# Mutating a minibinder against a PPC domain-containing protein

The target is a PPC domain-containing protein from Alcaligenaceae.

Target sequence: MSSRVLSVADWDVDDFQLHIEAGASIWDGVHQALKNAGIRFAQLEFLPGPLDVAVYHTAPPEQSGKTLVKYGAGIHLGRALLFSANAIYGAGFNGSPLLHCHGFLVDANDAMHGGHLDVVNCIAGAAGLSVQVGATPNIGFAADLDRTSNMHIFHPVRREGLSHGI

Starting binder: MEELTEEQRKFLEKAREIAKALEVQTGIPVPLDEGTTASIAAQEDFAVFSINRVDDEGTRSLIQGQIDKDDNIQNLEVYEFYRK

Predicted structure:
Amino acid sequence: MSSRVLSVADWDVDDFQLHIEAGASIWDGVHQALKNAGIRFAQLEFLPGPLDVAVYHTAPPEQSGKTLVKYGAGIHLGRALLFSANAIYGAGFNGSPLLHCHGFLVDANDAMHGGHLDVVNCIAGAAGLSVQVGATPNIGFAADLDRTSNMHIFHPVRREGLSHGI
Amino acid sequence: MEELTEEQRKFLEKAREIAKALEVQTGIPVPLDEGTTASIAAQEDFAVFSINRVDDEGTRSLIQGQIDKDDNIQNLEVYEFYRK
Repeated sequence: MSSRVLSVADWDVDDFQLHIEAGASIWDGVHQALKNAGIRFAQLEFLPGPLDVAVYHTAPPEQSGKTLVKYGAGIHLGRALLFSANAIYGAGFNGSPLLHCHGFLVDANDAMHGGHLDVVNCIAGAAGLSVQVGATPNIGFAADLDRTSNMHIFHPVRREGLSHGI
Repeated sequence: MEELTEEQRKFLEKAREIAKALEVQTGIPVPLDEGTTASIAAQEDFAVFSINRVDDEGTRSLIQGQIDKDDNIQNLEVYEFYRK
């Protein structure tokens, strides 16, 4: 049974849209907007839009059966269309904000790419990016090392003292 | 009855392969109906996928990971989101 099934019940979600200005990284656009709104935890869906610089990682399969999955070096595409992406914004290993983003990109040759976006180095193009945000005031996300993938992934946690019913 | 292009047929075949592998290896049912969308990016030895689904109750699920050439699911993340 998958140990990565992350279920969240009784979730109150504040839905809104944010915009990442042209020339901003995905990280800066998301982090600045959410920080300014006082939001610590959110699920994000990226609408299609331009990237002037796209960088992502994949984790090629390991043959040993005992070796954990590892992400390779960043794959640089230059200009690309961000076709779609889903992200979790939450608390990283030491409590610092972290954006874990899994996305799909179309390069200049119309080839589809997918993987973990390097959100600091993905730069919004001329039209900017629109992002649908579901803020989760009752459910937090905390990154921890996942032994199966050998990477930090978010785990949902209930936030003590939040406005939830019994 | 819309006629499928070769590209659409290959995409659906791969999506079915991923859904079957998910159910067999994790027990997670992945119906490929109107409430389901998928993105798949093929690499030489594996494919990266993301599956978004909204069921009849309004529950949204996000299932993302990789599938290798032997149909093993790797790097799997599953999120379920409920709206009141």

All structures and binding effects here are computational predictions, not laboratory measurements.

## Ser39Val + Gln66Glu

Binder Ser39 rests on target Phe104, and binder Gln66 hydrogen-bonds to the backbone of target Ala59. The pair of mutations is predicted to be very harmful, so the starting design remains the template. No reliable pose emerges to explain why.

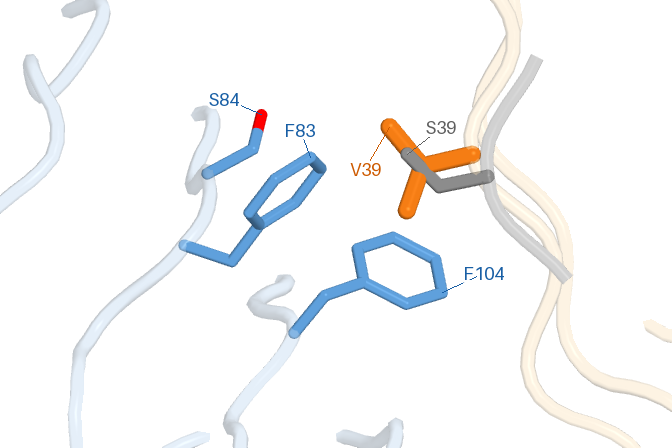
Ser39Val beside target Phe83, Ser84 and Phe104, with the old side chain gray, the new one orange and target residues blue. The close-ups each come from a single predicted structure, whose polar contacts are dashed; the description keeps to bonds found in a majority of the models.

## Ala41Leu + Phe49Leu + Leu76Gln + Phe81Asn

Binder Ala41 nestles against target Phe104, Met112 and His113, while Phe49 grazes target His102 and Phe104. The binder's Leu76 backbone bonds to target Arg4, and its Phe81 meets target Trp11 and Gln43. Severe harm is predicted. The mutant finds no dependable pose, perhaps because leucine crowds position 41 or asparagine cannot replace an aromatic ring.

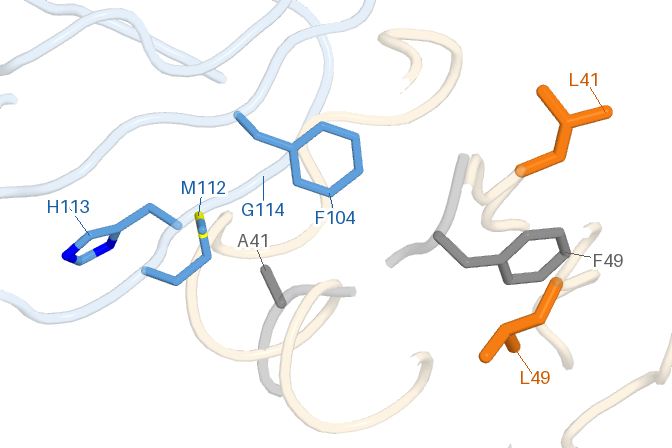
Ala41Leu and Phe49Leu, overlaid on the template's pose, near target Phe104, Met112 and His113.

## Phe81Thr + Arg83Glu

Binder Phe81 lies against target Trp11 and Gln43, and binder Arg83 forms a salt bridge with target Asp15. Replacing both is predicted to be highly harmful. The pose is uncertain, but lost ring packing and repulsion between glutamate and the target's aspartate are plausible causes.

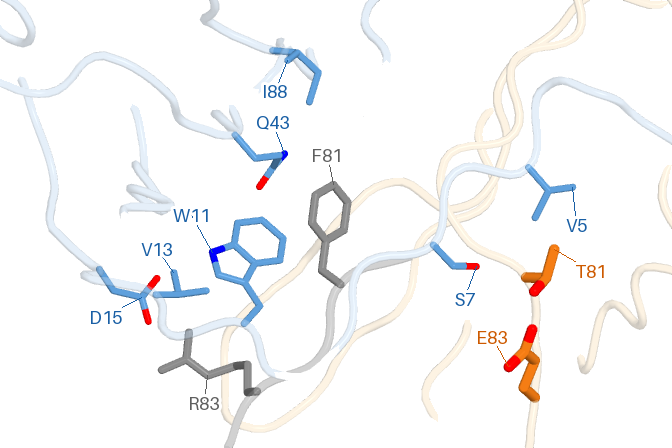
Phe81Thr and Arg83Glu, overlaid on the template's pose, near target Trp11, Asp15 and Gln43.

## Ile40Val + Phe46Met + Asn52His + Tyr82Leu

Binder Ile40 and Asn52 only brush the target. Binder Phe46 covers target Thr58, Pro60 and Pro61, while Tyr82 leans on target Val8 and Ala9. This mutant is predicted to be harmful and is set aside. Without a trustworthy pose, no single mutation can be blamed.

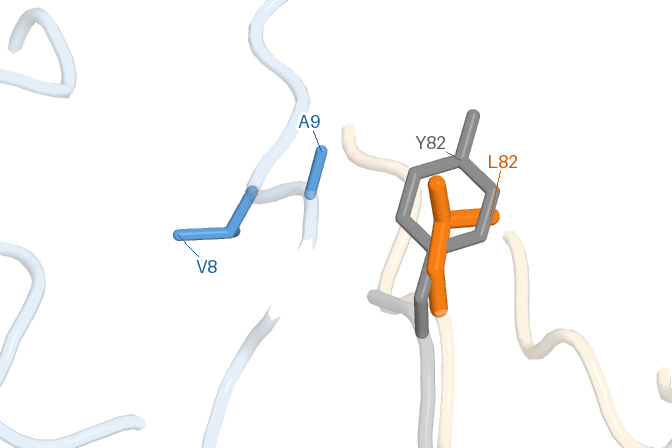
Tyr82Leu beside target Val8 and Ala9.

## Gln66Glu + Glu80Val

Binder Gln66 bonds to the backbone of target Ala59. Binder Glu80 pairs backbones with target Leu6 and hydrogen-bonds to target Ser7. The combination is predicted to be helpful and becomes the template.

Binder Val80 now packs against target Val5 and pairs backbones with target Leu6 and Val8. Valine favors β-strands, which may steady this pairing. Binder Glu66 makes little contact, but Asn75 takes over the bond to target Ala59. The binder's Arg83 loses its salt bridge.

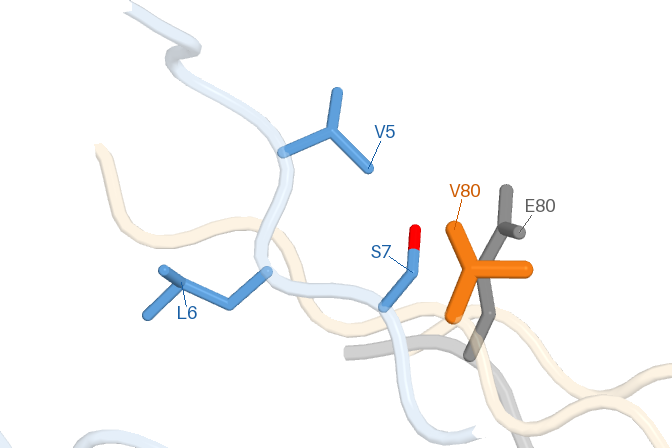
Glu80Val beside target Val5, Leu6 and Ser7.

## Ser39Ile + Gln74Trp + Leu76Tyr + Tyr79Trp

In the new template, binder Ser39 touches target Ser84 and Phe104, Gln74 meets target Pro61, and Leu76 meets target Arg4. Binder Tyr79 packs against target Leu6 and Ile88 and bonds to the target's Phe154 backbone. The prediction is strongly harmful, with no credible pose. Every replacement is larger, so crowding is possible.

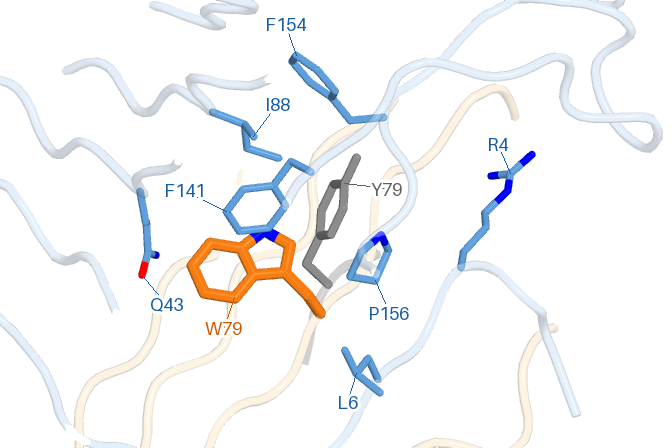
Tyr79Trp near target Leu6, Ile88 and Phe154.

## Phe49Tyr + Asn75Pro + Arg83Lys + Lys84Arg

Binder Phe49, Arg83 and Lys84 make only glancing contacts, whereas Asn75 bonds to target Ala59 and touches target Val69 and Met151. These mutations are predicted to do great harm. No firm pose results. Proline, the least conservative substitution, is a suspect because it cannot donate a hydrogen bond.

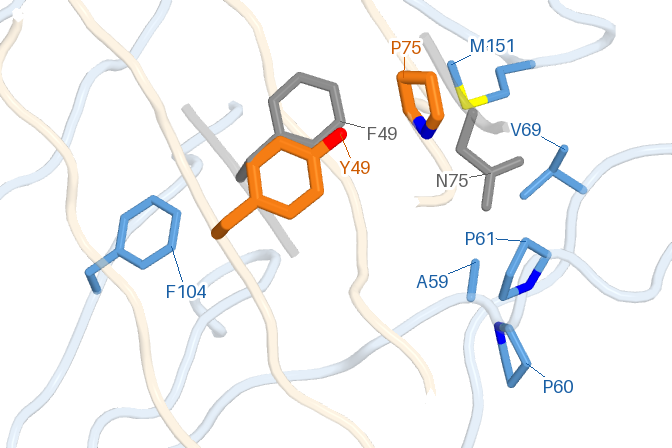
Asn75Pro and Phe49Tyr, overlaid on the template's pose, near target Ala59, Val69, Phe104 and Met151.

## Gln25Gly + Tyr82Lys

Binder Gln25 has no lasting target contact. Binder Tyr82 rests on target Ser7 and pairs backbones with target Val8, Asp10 and Trp11. The mutant is predicted to be harmful, and the template stays.

Binder Gly25 skims target Ala111 and Met112. Binder Lys82 packs against target Ala9 and Trp11 but loses the backbone bond to the latter. Contacts with target Met151 and Ile153 disappear as others form, leaving no clear explanation.

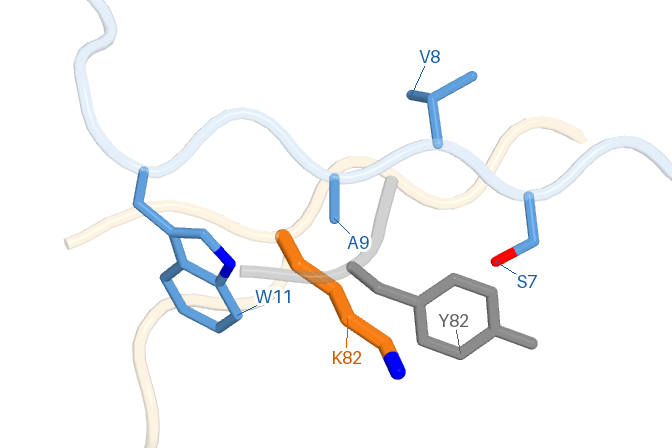
Tyr82Lys beside target Ser7, Val8, Ala9 and Trp11.

## Ile28Ala + Ile40Val + Gln43His + Tyr79Ile

Binder Ile28 packs against target Val5, and Tyr79 engages target Leu6, Ile88 and Phe154. Binder Ile40 and Gln43 touch only lightly. A very harmful effect is predicted. The model cannot place this mutant reliably; shrinking positions 28 and 79 may leave gaps.

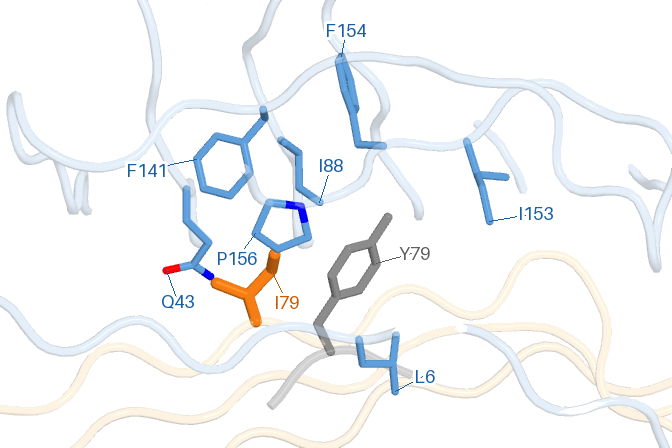
Tyr79Ile near target Leu6, Ile88 and Phe154.

## Phe46Pro + Tyr82Lys

Binder Phe46 covers target Thr58, Pro60 and Pro61, while Tyr82 runs along the target's Ser7–Trp11 stretch. Together the mutations are predicted to be severely harmful.

Binder Pro46 makes no stable contact, Lys82 scarcely reaches the target, and contacts with target Ala59 and Pro61 vanish nearby. Proline probably both removes useful packing and disturbs the binder's strand.

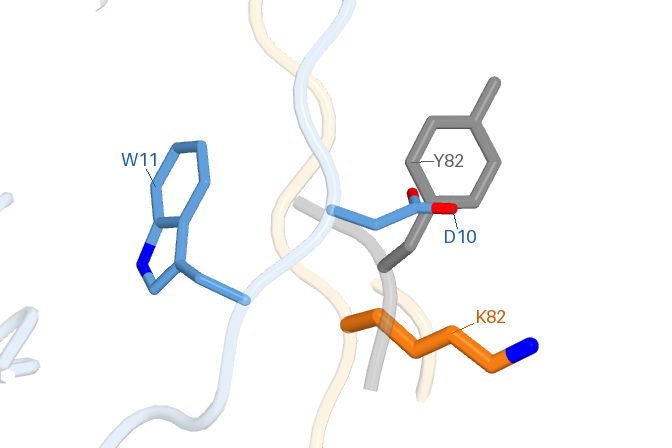
Tyr82Lys near target Asp10 and Trp11, with the template overlaid on the mutant's pose.

## Ser39Gln + Ile40Tyr + Gln43Ile + Ser50Trp

Binder Ser39 and Ser50 both sit against target Phe104, with Ser39 also bonding to target Ser84. Binder Ile40 and Gln43 are marginal contacts. This set is predicted to be very harmful and yields no convincing pose. Long or bulky side chains may not fit around the target's Phe104.

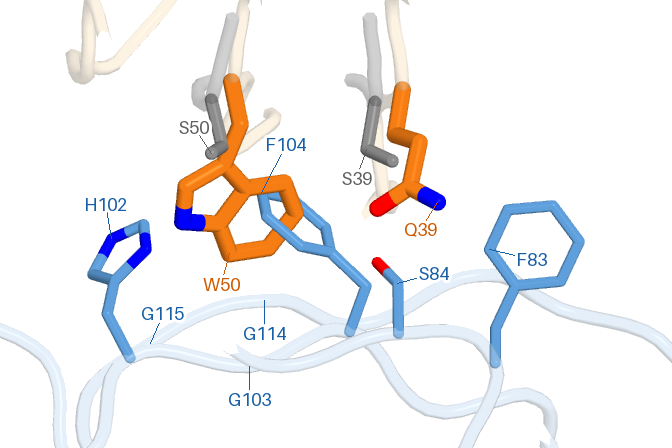
Ser39Gln and Ser50Trp, overlaid on the template's pose, near target Ser84, His102 and Phe104.

## Gln25Gly + Pro29Arg + Ser39Val + Tyr82Lys

Binder Gln25 and Pro29 lack steady target contacts. Binder Ser39 touches target Ser84 and Phe104, and Tyr82 follows the target's Ser7–Trp11 stretch. The mutant is predicted to be greatly helpful and becomes the template.

Binder Gly25 pairs backbones with target Met112. Binder Arg29 packs against target Phe83 and bonds to its backbone, while Val39 nestles among target Phe83, Ser84 and Phe104. Binder Lys82 touches target Val8. Elsewhere, binder Asn52 bonds to target Asn86, and Arg60 switches its salt bridge from target Glu45 to Asp15.

Gln25Gly + Tyr82Lys alone is predicted to be harmful, so the gain appears to need Arg29, Val39 or both, probably through better coverage of target Phe83. Ser39Val also belongs to the first mutant, suggesting that context matters.

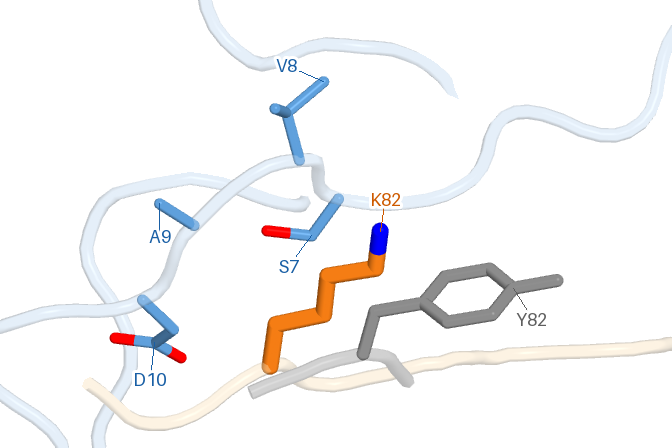
Tyr82Lys beside target Ser7, Val8, Ala9 and Asp10.

## Ile28Leu + Arg29Tyr

Binder Ile28 grazes target Met112, and Arg29 holds target Phe83 through packing and a hydrogen bond. Harm is predicted, so neither mutation is kept.

Binder Leu28 touches as lightly as before. Binder Tyr29 keeps the packing but not the bond, and the Asn52 bond and Arg60 salt bridge also go. Packing alone seems insufficient at position 29.

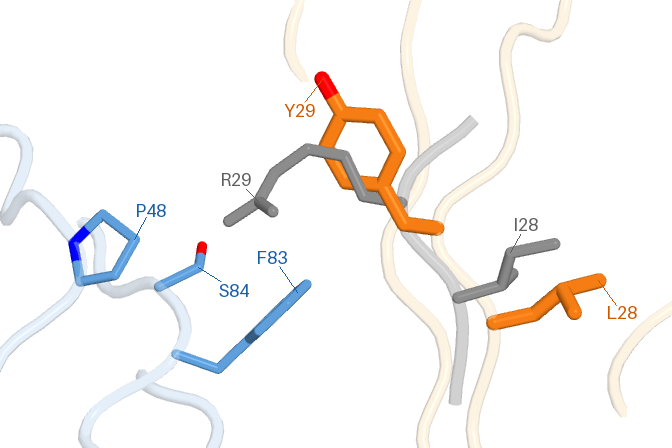
Arg29Tyr and Ile28Leu near target Pro48, Phe83 and Ser84.

## Arg9Lys + Arg29Pro + Glu66Gln + Val80Glu

Binder Arg9 makes no steady target contact, and Glu66 very little. Binder Arg29 grips target Phe83, and Val80 pairs backbones with target Ser7. The mutations, three of them reversions, are predicted to be harmful.

Binder Gln66 regains its bond to target Ala59, and Glu80 pairs with target Ala9 instead. Binder Pro29 touches target Phe83 without bonding, echoing the tyrosine mutant, though the shifted strand pairing could also contribute.

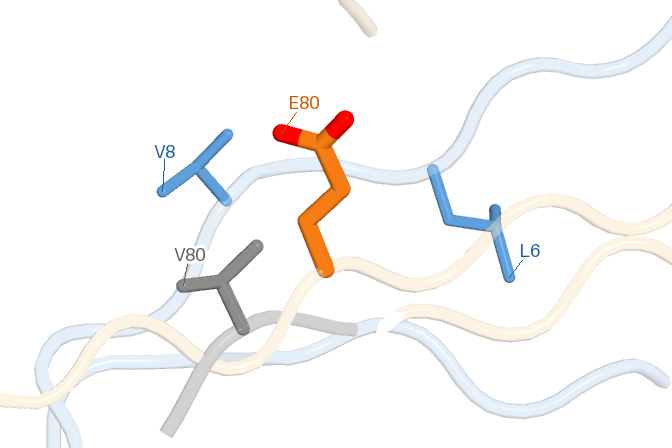
Val80Glu beside target Leu6 and Val8.

## Ile28Val + Val78Pro

Binder Ile28 brushes target Met112, and binder Val78 brushes target Arg4 and Leu6. Despite these faint contacts, the predicted effect is very harmful. No reliable pose remains. Proline lacks a backbone NH and may disrupt the strand that pairs with the target.

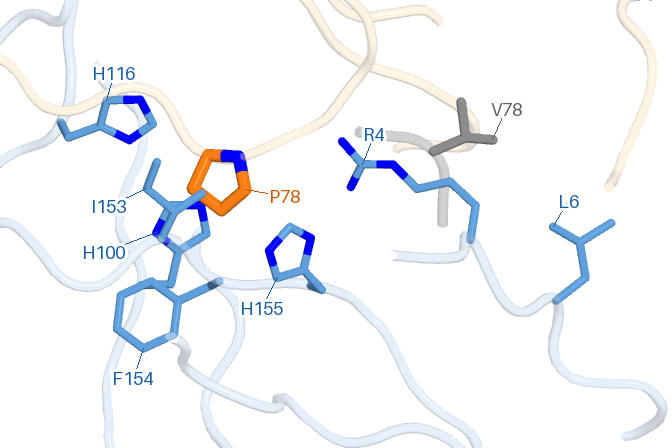
Val78Pro, overlaid on the template's pose, near target Arg4, Leu6 and His100.

## Ala41Gln + Gln43Tyr + Glu66Lys + Glu77Asp

Binder Ala41 fits against target Phe104 and Met112, while Gln43 and Glu66 touch lightly. Binder Glu77 contacts target Arg4 and hydrogen-bonds to target His100. The mutant is predicted to be highly harmful, and its pose is unresolved. Glutamine may crowd position 41, as leucine might, and aspartate may fall short of the target's histidine.

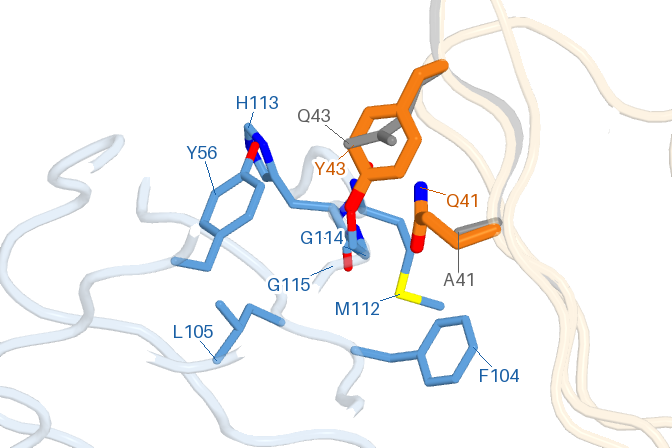
Ala41Gln and Gln43Tyr, overlaid on the template's pose, near target Tyr56, Phe104 and Met112.

## The resulting design and what the target favors

The best design carries Gln25Gly + Pro29Arg + Ser39Val + Gln66Glu + Glu80Val + Tyr82Lys. It is predicted to be far better than the start, with a confidently modelled interface.

Final binder: MEELTEEQRKFLEKAREIAKALEVGTGIRVPLDEGTTAVIAAQEDFAVFSINRVDDEGTRSLIQGEIDKDDNIQNLEVYVFKRK

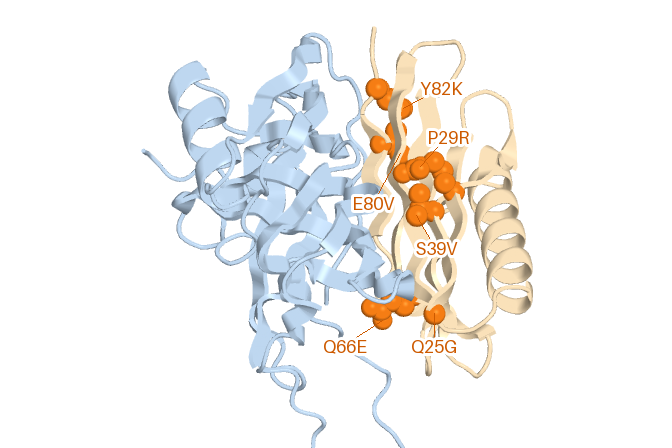
The final complex, with the target pale blue, the binder pale orange and side chains that differ from the start as orange spheres.

The predictions favor compact binder side chains around target Phe104: Val39, Ala41, Val48 and Ser50. Beside them, binder Arg29 offers target Phe83 both packing and a hydrogen bond. They also favor an intact binder strand along the target's N-terminal segment, with Val80 pairing backbones and aromatic Tyr79 and Phe81 meeting target Ile88 and Gln43. Binder Phe46 covers target Thr58.

Polar contacts complete the modelled interface. Binder Arg60 and Arg83 pair with target Asp15, Asn52 with target Glu45 and Asn86, and Glu77 with target His100.

The predictions argue against bulk at binder positions 41 and 50, proline at 46, 75 or 78, and negative charge at 83. Because every mutant combines several mutations, these single-position preferences remain inferences.